# Mutating a nanobody against Cas2

A lone tryptophan, the only one in the chain, sits on a helix of the CRISPR-associated endoribonuclease Cas2 from a Thermoprotei archaeon. Nearby, another helix displays leucines among polar and charged side chains, and this surface is the nanobody's target. Every structure and binding outcome described here is computed, and none has been measured.

Target sequence: MLYLIIYDITEDKIRYRISQIIMDWGGERIQYSAFKIELEPEELNNLLLKLKTIIGHTRGRITAVPICAKDLEKIITLINNYNLPRKDIIL

Starting nanobody: QVQLVESGGGLVQAGGSLRLSCAASGSISSKNNMGWYRQAPGKQRELVAAIGPRGGTGYADSVKGRFTISRDNAKNTVYLQMNSLKPGDTAVYYCNLFLFSPLRREDYWGQGTQVTVSS

Predicted starting complex, target first:
Amino acid sequence: MLYLIIYDITEDKIRYRISQIIMDWGGERIQYSAFKIELEPEELNNLLLKLKTIIGHTRGRITAVPICAKDLEKIITLINNYNLPRKDIIL
Amino acid sequence: QVQLVESGGGLVQAGGSLRLSCAASGSISSKNNMGWYRQAPGKQRELVAAIGPRGGTGYADSVKGRFTISRDNAKNTVYLQMNSLKPGDTAVYYCNLFLFSPLRREDYWGQGTQVTVSS
């Protein structure tokens, strides 16, 4: 199942670490704090457990939205003077 | 309604081991996650380990490699094996049952069990 993972995490080091874990699990970045990922529902639960232990006391939220491949291809994006961050930049 | 009962806390010397248990009873969702939190005096309660309904786990960095979370679904019981204990592990340990689900479900908590690690 395809998921769109969106997060808003206040502490920079935690936010960076979360992005690295999502990428390690096969996530593809689509915006600074948004990824698409293909996971089974149980695998998503396991990912969220790991992220929860990383977030600790940090204020923030993570939302995972299941999306079918056809609807994913229909996503509309307005891009204005924007490039995705390089891998080595902390977000 | 869910009730959680912790056991296994106590006093142990640094380098020692303890095993915490938490038995859950009541109307338990098949999608439940279980976790162990700890709270030292003057500090915020922190999640140290969590386990999913089919055994996926997560650990805080401070306990990785030393603590192991496991569950026995037949007994609705979660365990925390704590090895290589340090004085900094001294805290009240709380069992928690929770879901990653839409906003209106509340977490369930146990009463806590004291763990004291002497130097």

Residues are numbered sequentially along each chain, without an antibody numbering scheme. In the starting model, the binder's Phe98 and Phe100 lie against target Leu49 and Lys52, and its Asn33 hydrogen-bonds to target Asn45. Binder Arg54 and Asp61 form salt bridges with target Glu42 and Arg17, respectively. Each mutant is made from, and compared with, the parent sequence, meaning the best design so far.

## G58R

Q: What happens when Gly58, in the binder's CDR2, becomes arginine?

A: G58R is predicted to be strongly deleterious. The glycine only grazes target Leu49, Lys50 and Thr53, and with arginine the nanobody cannot be placed reliably. There may be too little room for a long side chain so close to the helix. The parent sequence is kept.

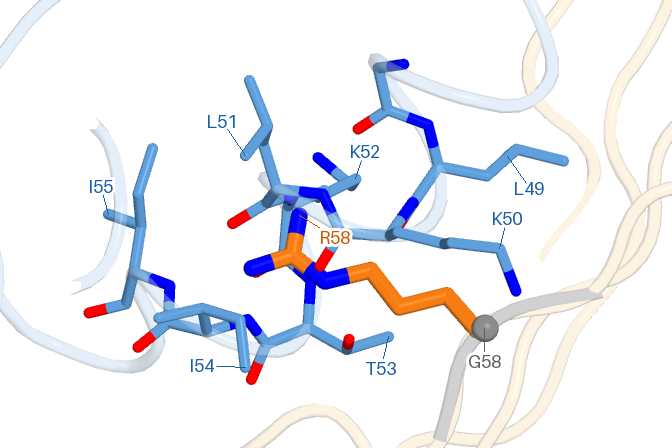
G58R is laid onto the parent's pose, with the old residue in gray, the new side chain in orange and target residues, including Leu49, Lys50 and Thr53, in blue. In every panel, a dashed line is a polar contact in that particular model; the discussion ignores those that don't recur across predictions.

## G56F and S101L

Q: How does the binder fare with G56F in CDR2 and S101L in CDR3?

A: The pair gives a predicted gain. Gly56 only brushes target Asn46 and Leu49, whereas Phe56 rests against both and reaches Trp25 and Lys50. A backbone hydrogen bond from binder Thr57 to target Lys50 is lost, and position 101 has no lasting target contact before or after.

The ring plausibly helps by covering the tryptophan, the leucine and the lysine's hydrocarbon stem, although this mutant does not separate the two mutations. Both enter the parent sequence.

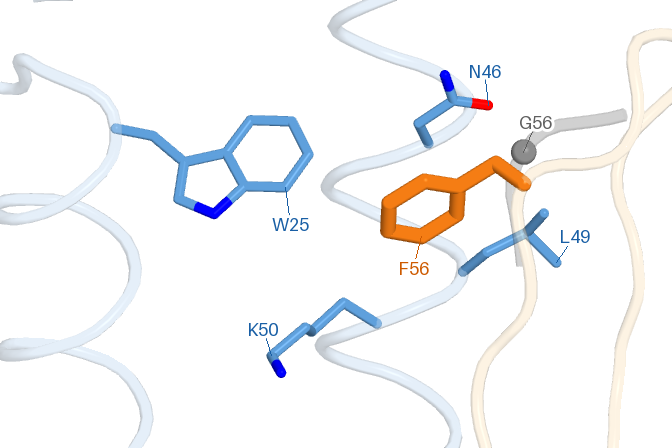
G56F is shown with target Trp25, Asn46, Leu49 and Lys50.

## F100Q

Q: What is the effect of glutamine in place of the binder's Phe100, in CDR3?

A: F100Q brings a large predicted loss. Phe100 nestles among target Asn45, Leu48, Leu49 and Lys52, and the mutant yields no trustworthy model of the complex. A flexible polar amide is probably a poor substitute for a ring covering leucines. Phe100 stays.

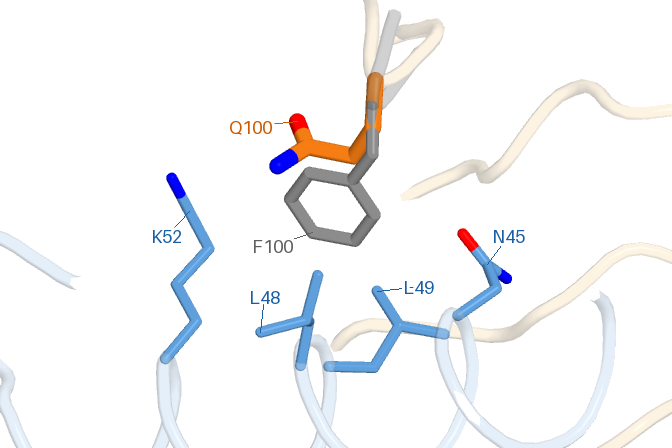
F100Q appears beside target Asn45, Leu48, Leu49 and Lys52.

## P53F and F98L

Q: What follows from combining P53F in CDR2 with F98L in CDR3?

A: The mutant is predicted to be strongly deleterious and is dropped. In the parent sequence, Pro53 skims target Asn45 and Phe98 leans on target Lys52, but the mutant's position on Cas2 is uncertain. Replacing proline could reshape the loop, and leucine could cover the lysine less well. Either may be responsible.

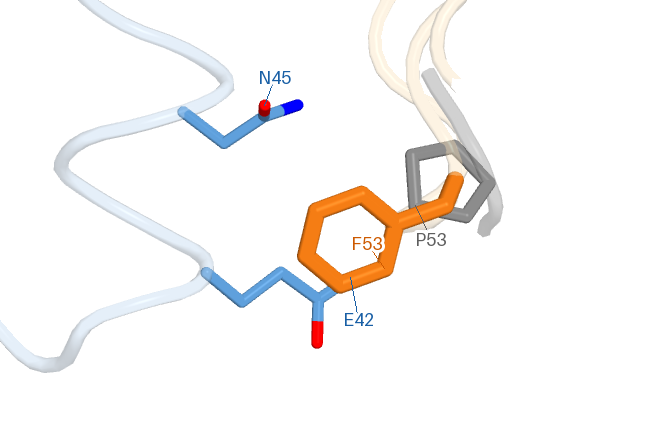
P53F is overlaid on the parent's pose near target Glu42 and Asn45.

## F56V

Q: How does valine compare with phenylalanine at binder position 56?

A: F56V causes a large predicted loss. Valine keeps the contact with target Asn46 but gives up Trp25, Leu49 and Lys50. The backbone hydrogen bond from binder Thr57 to target Lys50 returns without making up the difference. This single mutation suggests that the position needs reach as well as hydrophobicity, and Phe56 is retained.

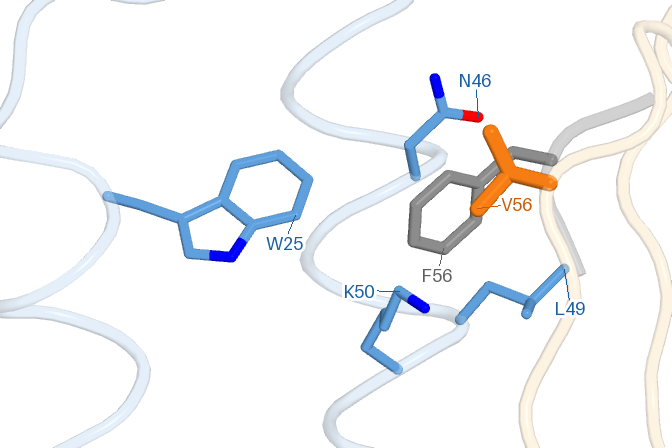
F56V is drawn with target Trp25, Asn46, Leu49 and Lys50.

## F56K and F100N

Q: What if the binder takes lysine at 56 and asparagine at 100?

A: Together they are predicted to be highly deleterious, and neither is kept. Both original rings touch target Leu49, with Phe56 extending to target Trp25 and Phe100 to target Leu48. Without them no dependable binding arrangement emerges, consistent with polar side chains being ill suited to this nonpolar patch.

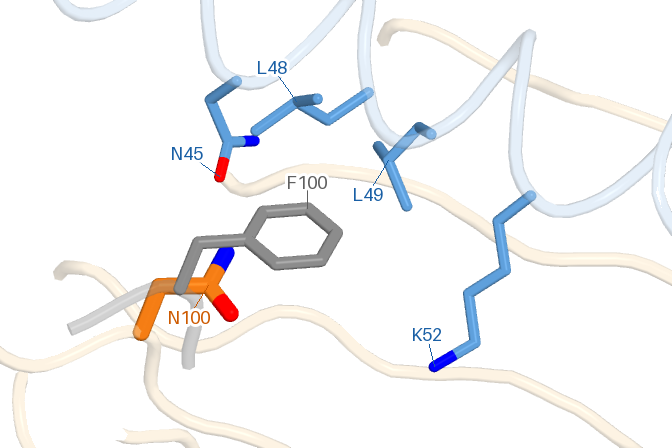
F100N is superimposed on the parent's pose beside target Asn45, Leu48, Leu49 and Lys52.

## F56E and Y59T

Q: How do the CDR2 mutations F56E and Y59T affect the design?

A: The result is a large predicted loss. Glu56 touches target Asn46 and forms a salt bridge with Lys50, but the ring's contacts with Trp25 and Leu49 vanish. Binder position 59 grazes target Thr53 either way. The new charge pair seems unable to replace the nonpolar contact, though Y59T may also contribute. The parent sequence stands.

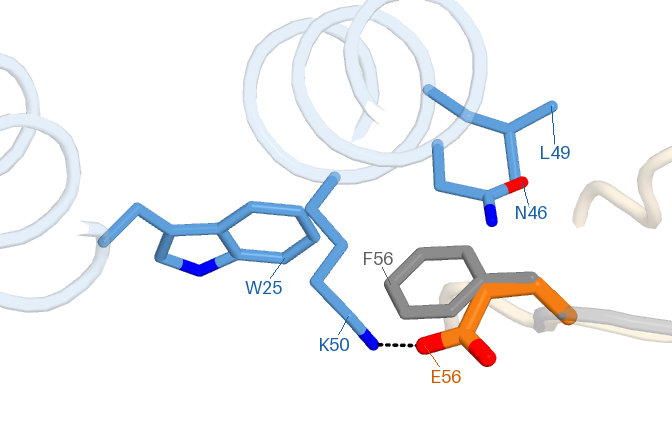
F56E is seen with target Trp25, Asn46, Leu49 and Lys50.

## G52A and L103Y

Q: What comes of G52A in CDR2 together with L103Y in CDR3?

A: This combination is predicted to be beneficial, and both mutations are carried forward. Ala52 keeps glycine's light touch on target Asn45 and Leu49 and also brushes Asn46. Position 103 makes no persistent target contact with either side chain, and binder Tyr37 loses a hydrogen bond to target Lys52. Alanine might fill a small gap or steady the loop, but the contacts do not clearly explain the gain.

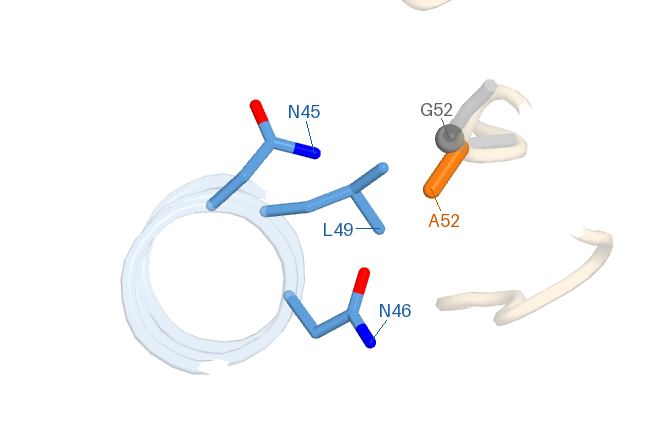
G52A is shown near target Asn45, Asn46 and Leu49.

## F56Y and G58L

Q: What do tyrosine at 56 and leucine at 58 do for the binder?

A: They produce a predicted loss and are set aside. Tyr56 retains target Trp25 and Asn46, while Leu58 takes over the contacts with target Leu49 and Lys50. In the framework, binder Gln44 loses its hydrogen bond to target His57, Leu47 its contact with target Lys52, and Asp61 its salt bridge to target Arg17. Binder Arg45 gains a backbone hydrogen bond to that histidine. Such scattered changes suggest that the added bulk shifts the whole nanobody.

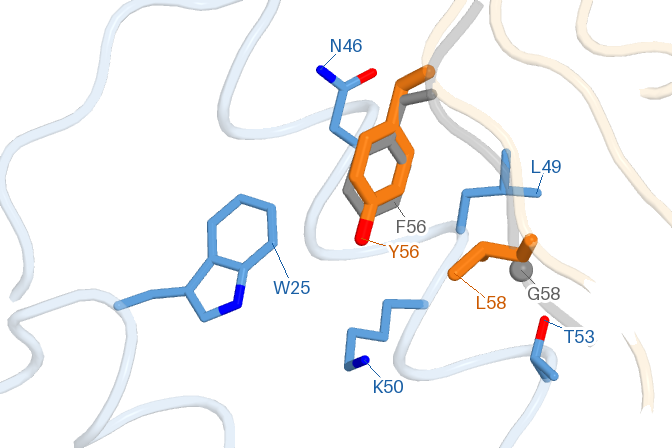
F56Y and G58L appear with target Trp25, Asn46, Leu49, Lys50 and Thr53.

## P53T and F100L

Q: How does the binder respond to P53T with F100L?

A: The predicted loss is large, so the parent sequence is unchanged. Leu100 still meets target Leu48 and Leu49 but no longer reaches Asn45, and Thr53 loses proline's faint contact with that same asparagine. Leucine may lack the ring's breadth, although an effect of removing the proline cannot be excluded.

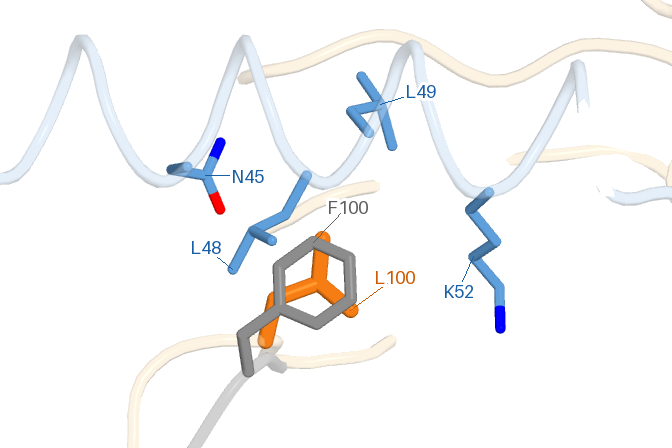
F100L is drawn beside target Asn45, Leu48, Leu49 and Lys52.

## R54L and Y59E

Q: What is the outcome of R54L and Y59E, both in CDR2?

A: The pair is predicted to be deleterious and is not adopted. Leu54 remains against target Glu42 but cannot form arginine's salt bridge, while Glu59, like tyrosine, only skims target Thr53. The cost could come from putting a greasy side chain beside a carboxylate or from the new charge at 59.

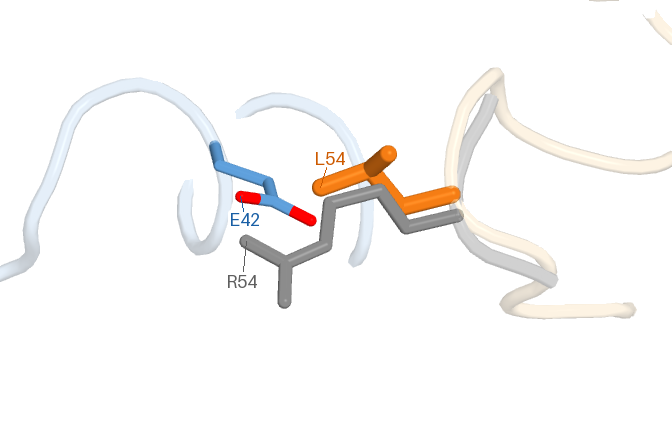
R54L is shown with target Glu42.

## R54G and Y59L

Q: What if the same binder positions become glycine and leucine, respectively?

A: This mutant is predicted to be neutral, and the parent sequence is kept. Gly54 hardly reaches target Glu42, and Leu59 has the same marginal contact with target Thr53 as tyrosine. The salt bridge therefore looks dispensable, unless Leu59 offsets its loss. Surface charge pairs often add little because water solvates the separate charges well.

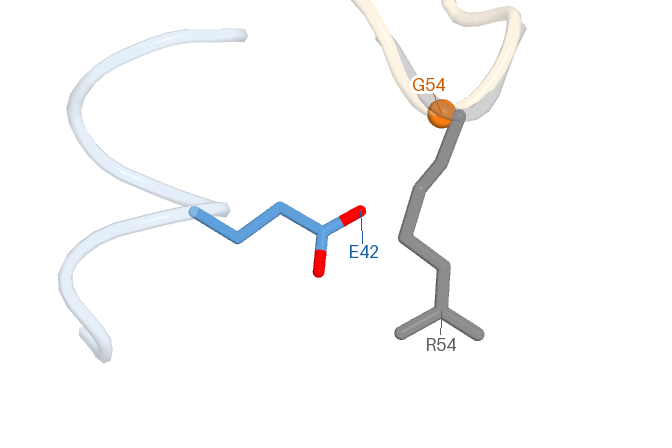
R54G appears next to target Glu42.

## N33D and F56Y

Q: How does N33D in CDR1 combine with F56Y in CDR2?

A: A large predicted loss follows, and both are discarded. Binder Asn33 hydrogen-bonds to target Asn45 and, like Phe56, lies against target Leu49. The mutant has no reliably modelled placement. Burying aspartate's charge beside a leucine could be costly, but the tyrosine may share the blame.

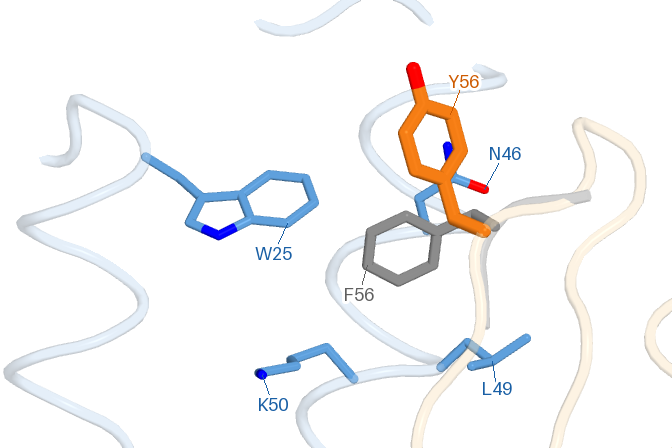
F56Y is laid onto the parent's pose with target Trp25, Asn46, Leu49 and Lys50.

## R54N and F100Y

Q: What results from asparagine at binder position 54 and tyrosine at 100?

A: The combination is predicted to be strongly deleterious. Asn54 trades the salt bridge with target Glu42 for a hydrogen bond. Tyr100 touches target Leu48 and hydrogen-bonds to its backbone, but leaves Asn45 and Leu49. Binder Asn33 also slips off target Leu49, while binder Tyr37 regains its bond to target Lys52. The extra hydrogen bonds apparently do not repay the reduced coverage of Leu49, and neither mutation is kept.

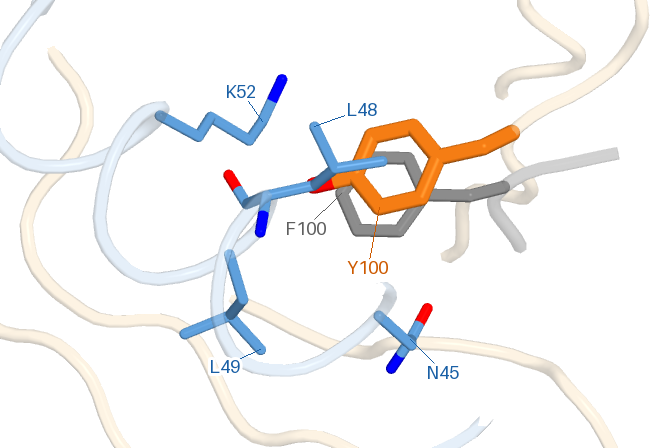
F100Y is seen with target Asn45, Leu48, Leu49 and Lys52.

## I51Y and R54K

Q: How does the design fare with I51Y and R54K in CDR2?

A: It suffers a large predicted loss, leaving the parent sequence in place. Lys54 preserves the salt bridge to target Glu42, while Tyr51 loses isoleucine's slight contact with target Leu49. Binder Tyr37 replaces Phe98 against target Lys52, Tyr59 gains a backbone hydrogen bond to target Thr53, and Gln44 loses its bond to target His57. Position 51 usually faces a nanobody's core, so tyrosine may disturb the support for CDR2.

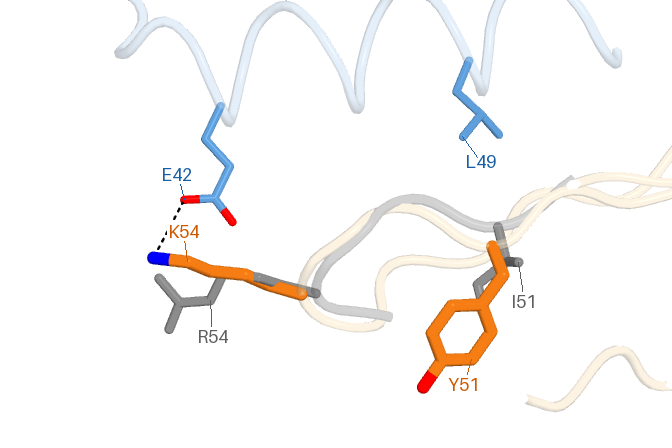
R54K and I51Y are drawn with target Glu42 and Leu49.

## I51G and F56Y

Q: What happens with glycine at binder position 51 and tyrosine at 56?

A: This mutant is predicted to be highly deleterious and is dropped. Tyr56 keeps all of phenylalanine's partners, and Gly51 still grazes target Leu49. Binder Phe98 gains contact with that leucine, while Gln44 loses its hydrogen bond to target His57. These modest changes do not explain so large a loss; a cavity left by isoleucine or a poorly accommodated hydroxyl might.

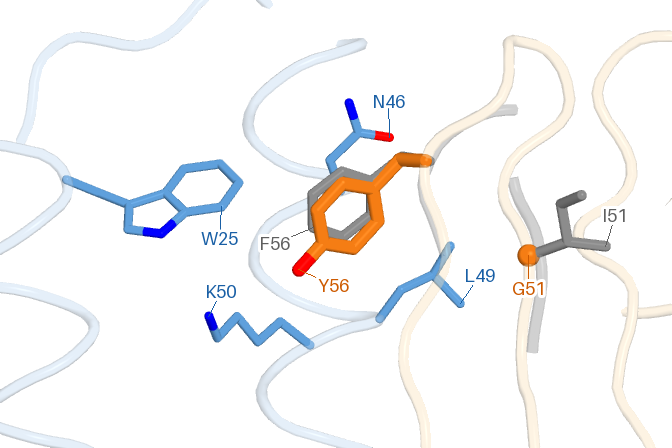
F56Y and I51G are shown with target Trp25, Asn46, Leu49 and Lys50.

## I51L and Y59R

Q: What is the effect of pairing I51L with Y59R in CDR2?

A: The pair gives a large predicted loss and is not kept. Leu51 brushes target Leu49 as isoleucine does, and Arg59 makes a backbone hydrogen bond to target Thr53. Binder Tyr37 settles against target Lys52, and Gln44 again loses its bond to target His57. That bond disappears in each of these Ile51 mutants, hinting that isoleucine's shape helps position the binder, though each carries a second mutation.

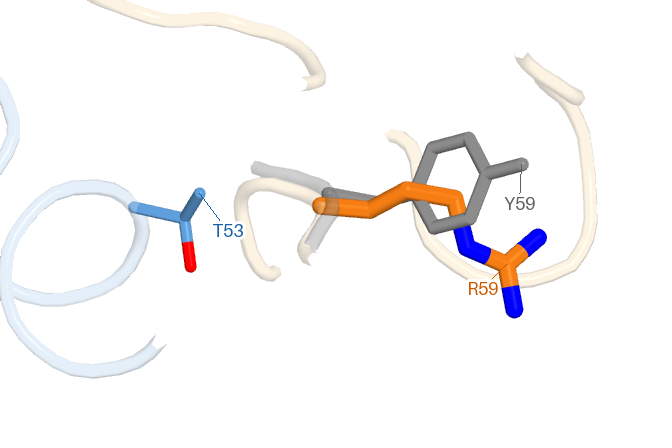
Y59R appears beside target Thr53.

## R105I

Q: What does isoleucine do in place of the binder's Arg105, in CDR3?

A: R105I is predicted to be beneficial and joins the parent sequence. Arginine has no stable target contact, and isoleucine only skims target Lys52. However, binder Tyr37 recovers its hydrogen bond to that lysine, and Phe98 gains contact with target Leu49. The benefit may be indirect, with the removal of a positive charge near the lysine letting neighbouring residues settle closer.

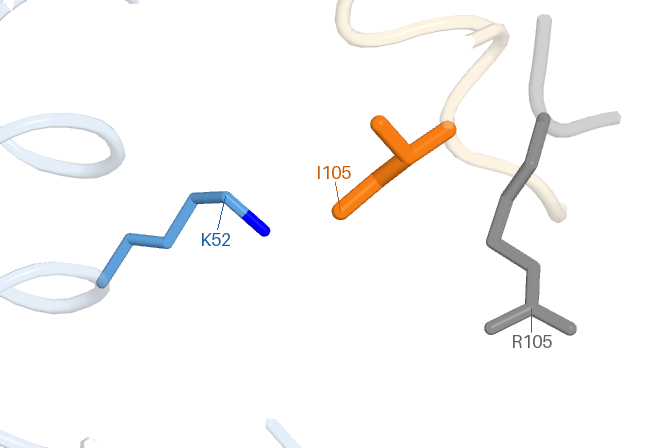
R105I is shown with target Lys52.

## G58D

Q: How does aspartate compare with glycine at binder position 58?

A: G58D brings a predicted loss, so Gly58 stays. Where glycine grazes target Leu49 and Thr53, aspartate presses on Lys50 and Thr53 and forms a salt bridge with the lysine. Binder Ile105 gains firmer contact with target Lys52 as Leu47 leaves it, and a backbone hydrogen bond from binder Arg45 replaces Gln44's bond to target His57. Similar framework changes accompany G58L, suggesting that a side chain here displaces the binder even when it finds a partner.

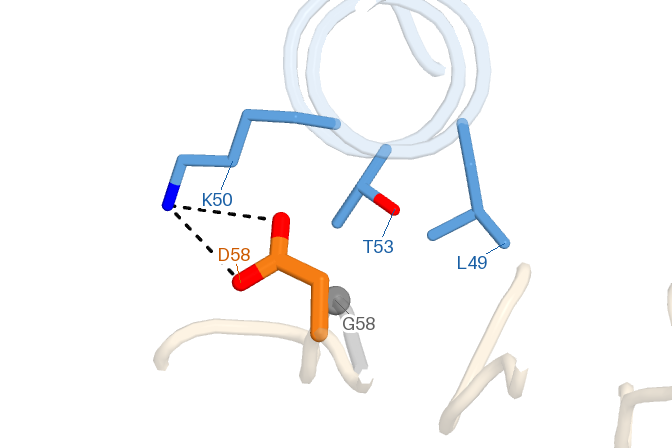
G58D is drawn with target Leu49, Lys50 and Thr53.

## G52A, G56F, S101L, L103Y and R105I together

The best design carries these five mutations. It shows a large predicted gain over the starting nanobody, and its interface is modelled with confidence.

Final nanobody: QVQLVESGGGLVQAGGSLRLSCAASGSISSKNNMGWYRQAPGKQRELVAAIAPRGFTGYADSVKGRFTISRDNAKNTVYLQMNSLKPGDTAVYYCNLFLFLPYRIEDYWGQGTQVTVSS

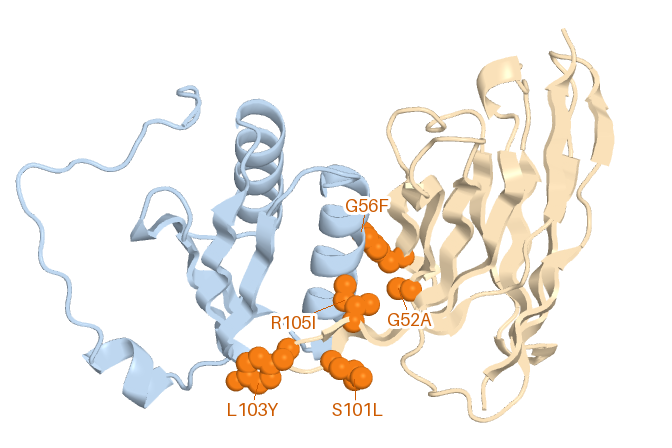
The whole final complex is shown with the target in pale blue, the binder in pale orange and the side chains that differ from the start as orange spheres.

## What this target wants from a binder

The predictions favor broad nonpolar coverage of the target helix around Leu49. Phenylalanine suits binder position 56, where it spans to target Trp25, and position 100, where it also covers target Leu48. Single mutations support the importance of both rings, and every mutant replacing either one fares worse, including those with tyrosine, which is only tried alongside other changes. Binder Phe98 and Asn33 complete this patch, although the evidence for them comes from paired mutations.

Around that centre, the favored design keeps binder Tyr37 bonded to target Lys52, Gln44 to target His57 and Asp61 to target Arg17, with Leu47 against target Lys52 and Thr53. It has glycine at 58 and isoleucine at 51 and 105. Ala52, Leu101 and Tyr103 arrive in mutants with predicted gains, but their individual contributions are unknown. The salt bridge from binder Arg54 appears less important than the rings.

The predictions argue against crowding binder position 58, putting small or polar side chains at 56 or 100, and probably altering Ile51 or Pro53. Above all, they disfavor giving up contact with target Leu49 in exchange for a new hydrogen bond or salt bridge.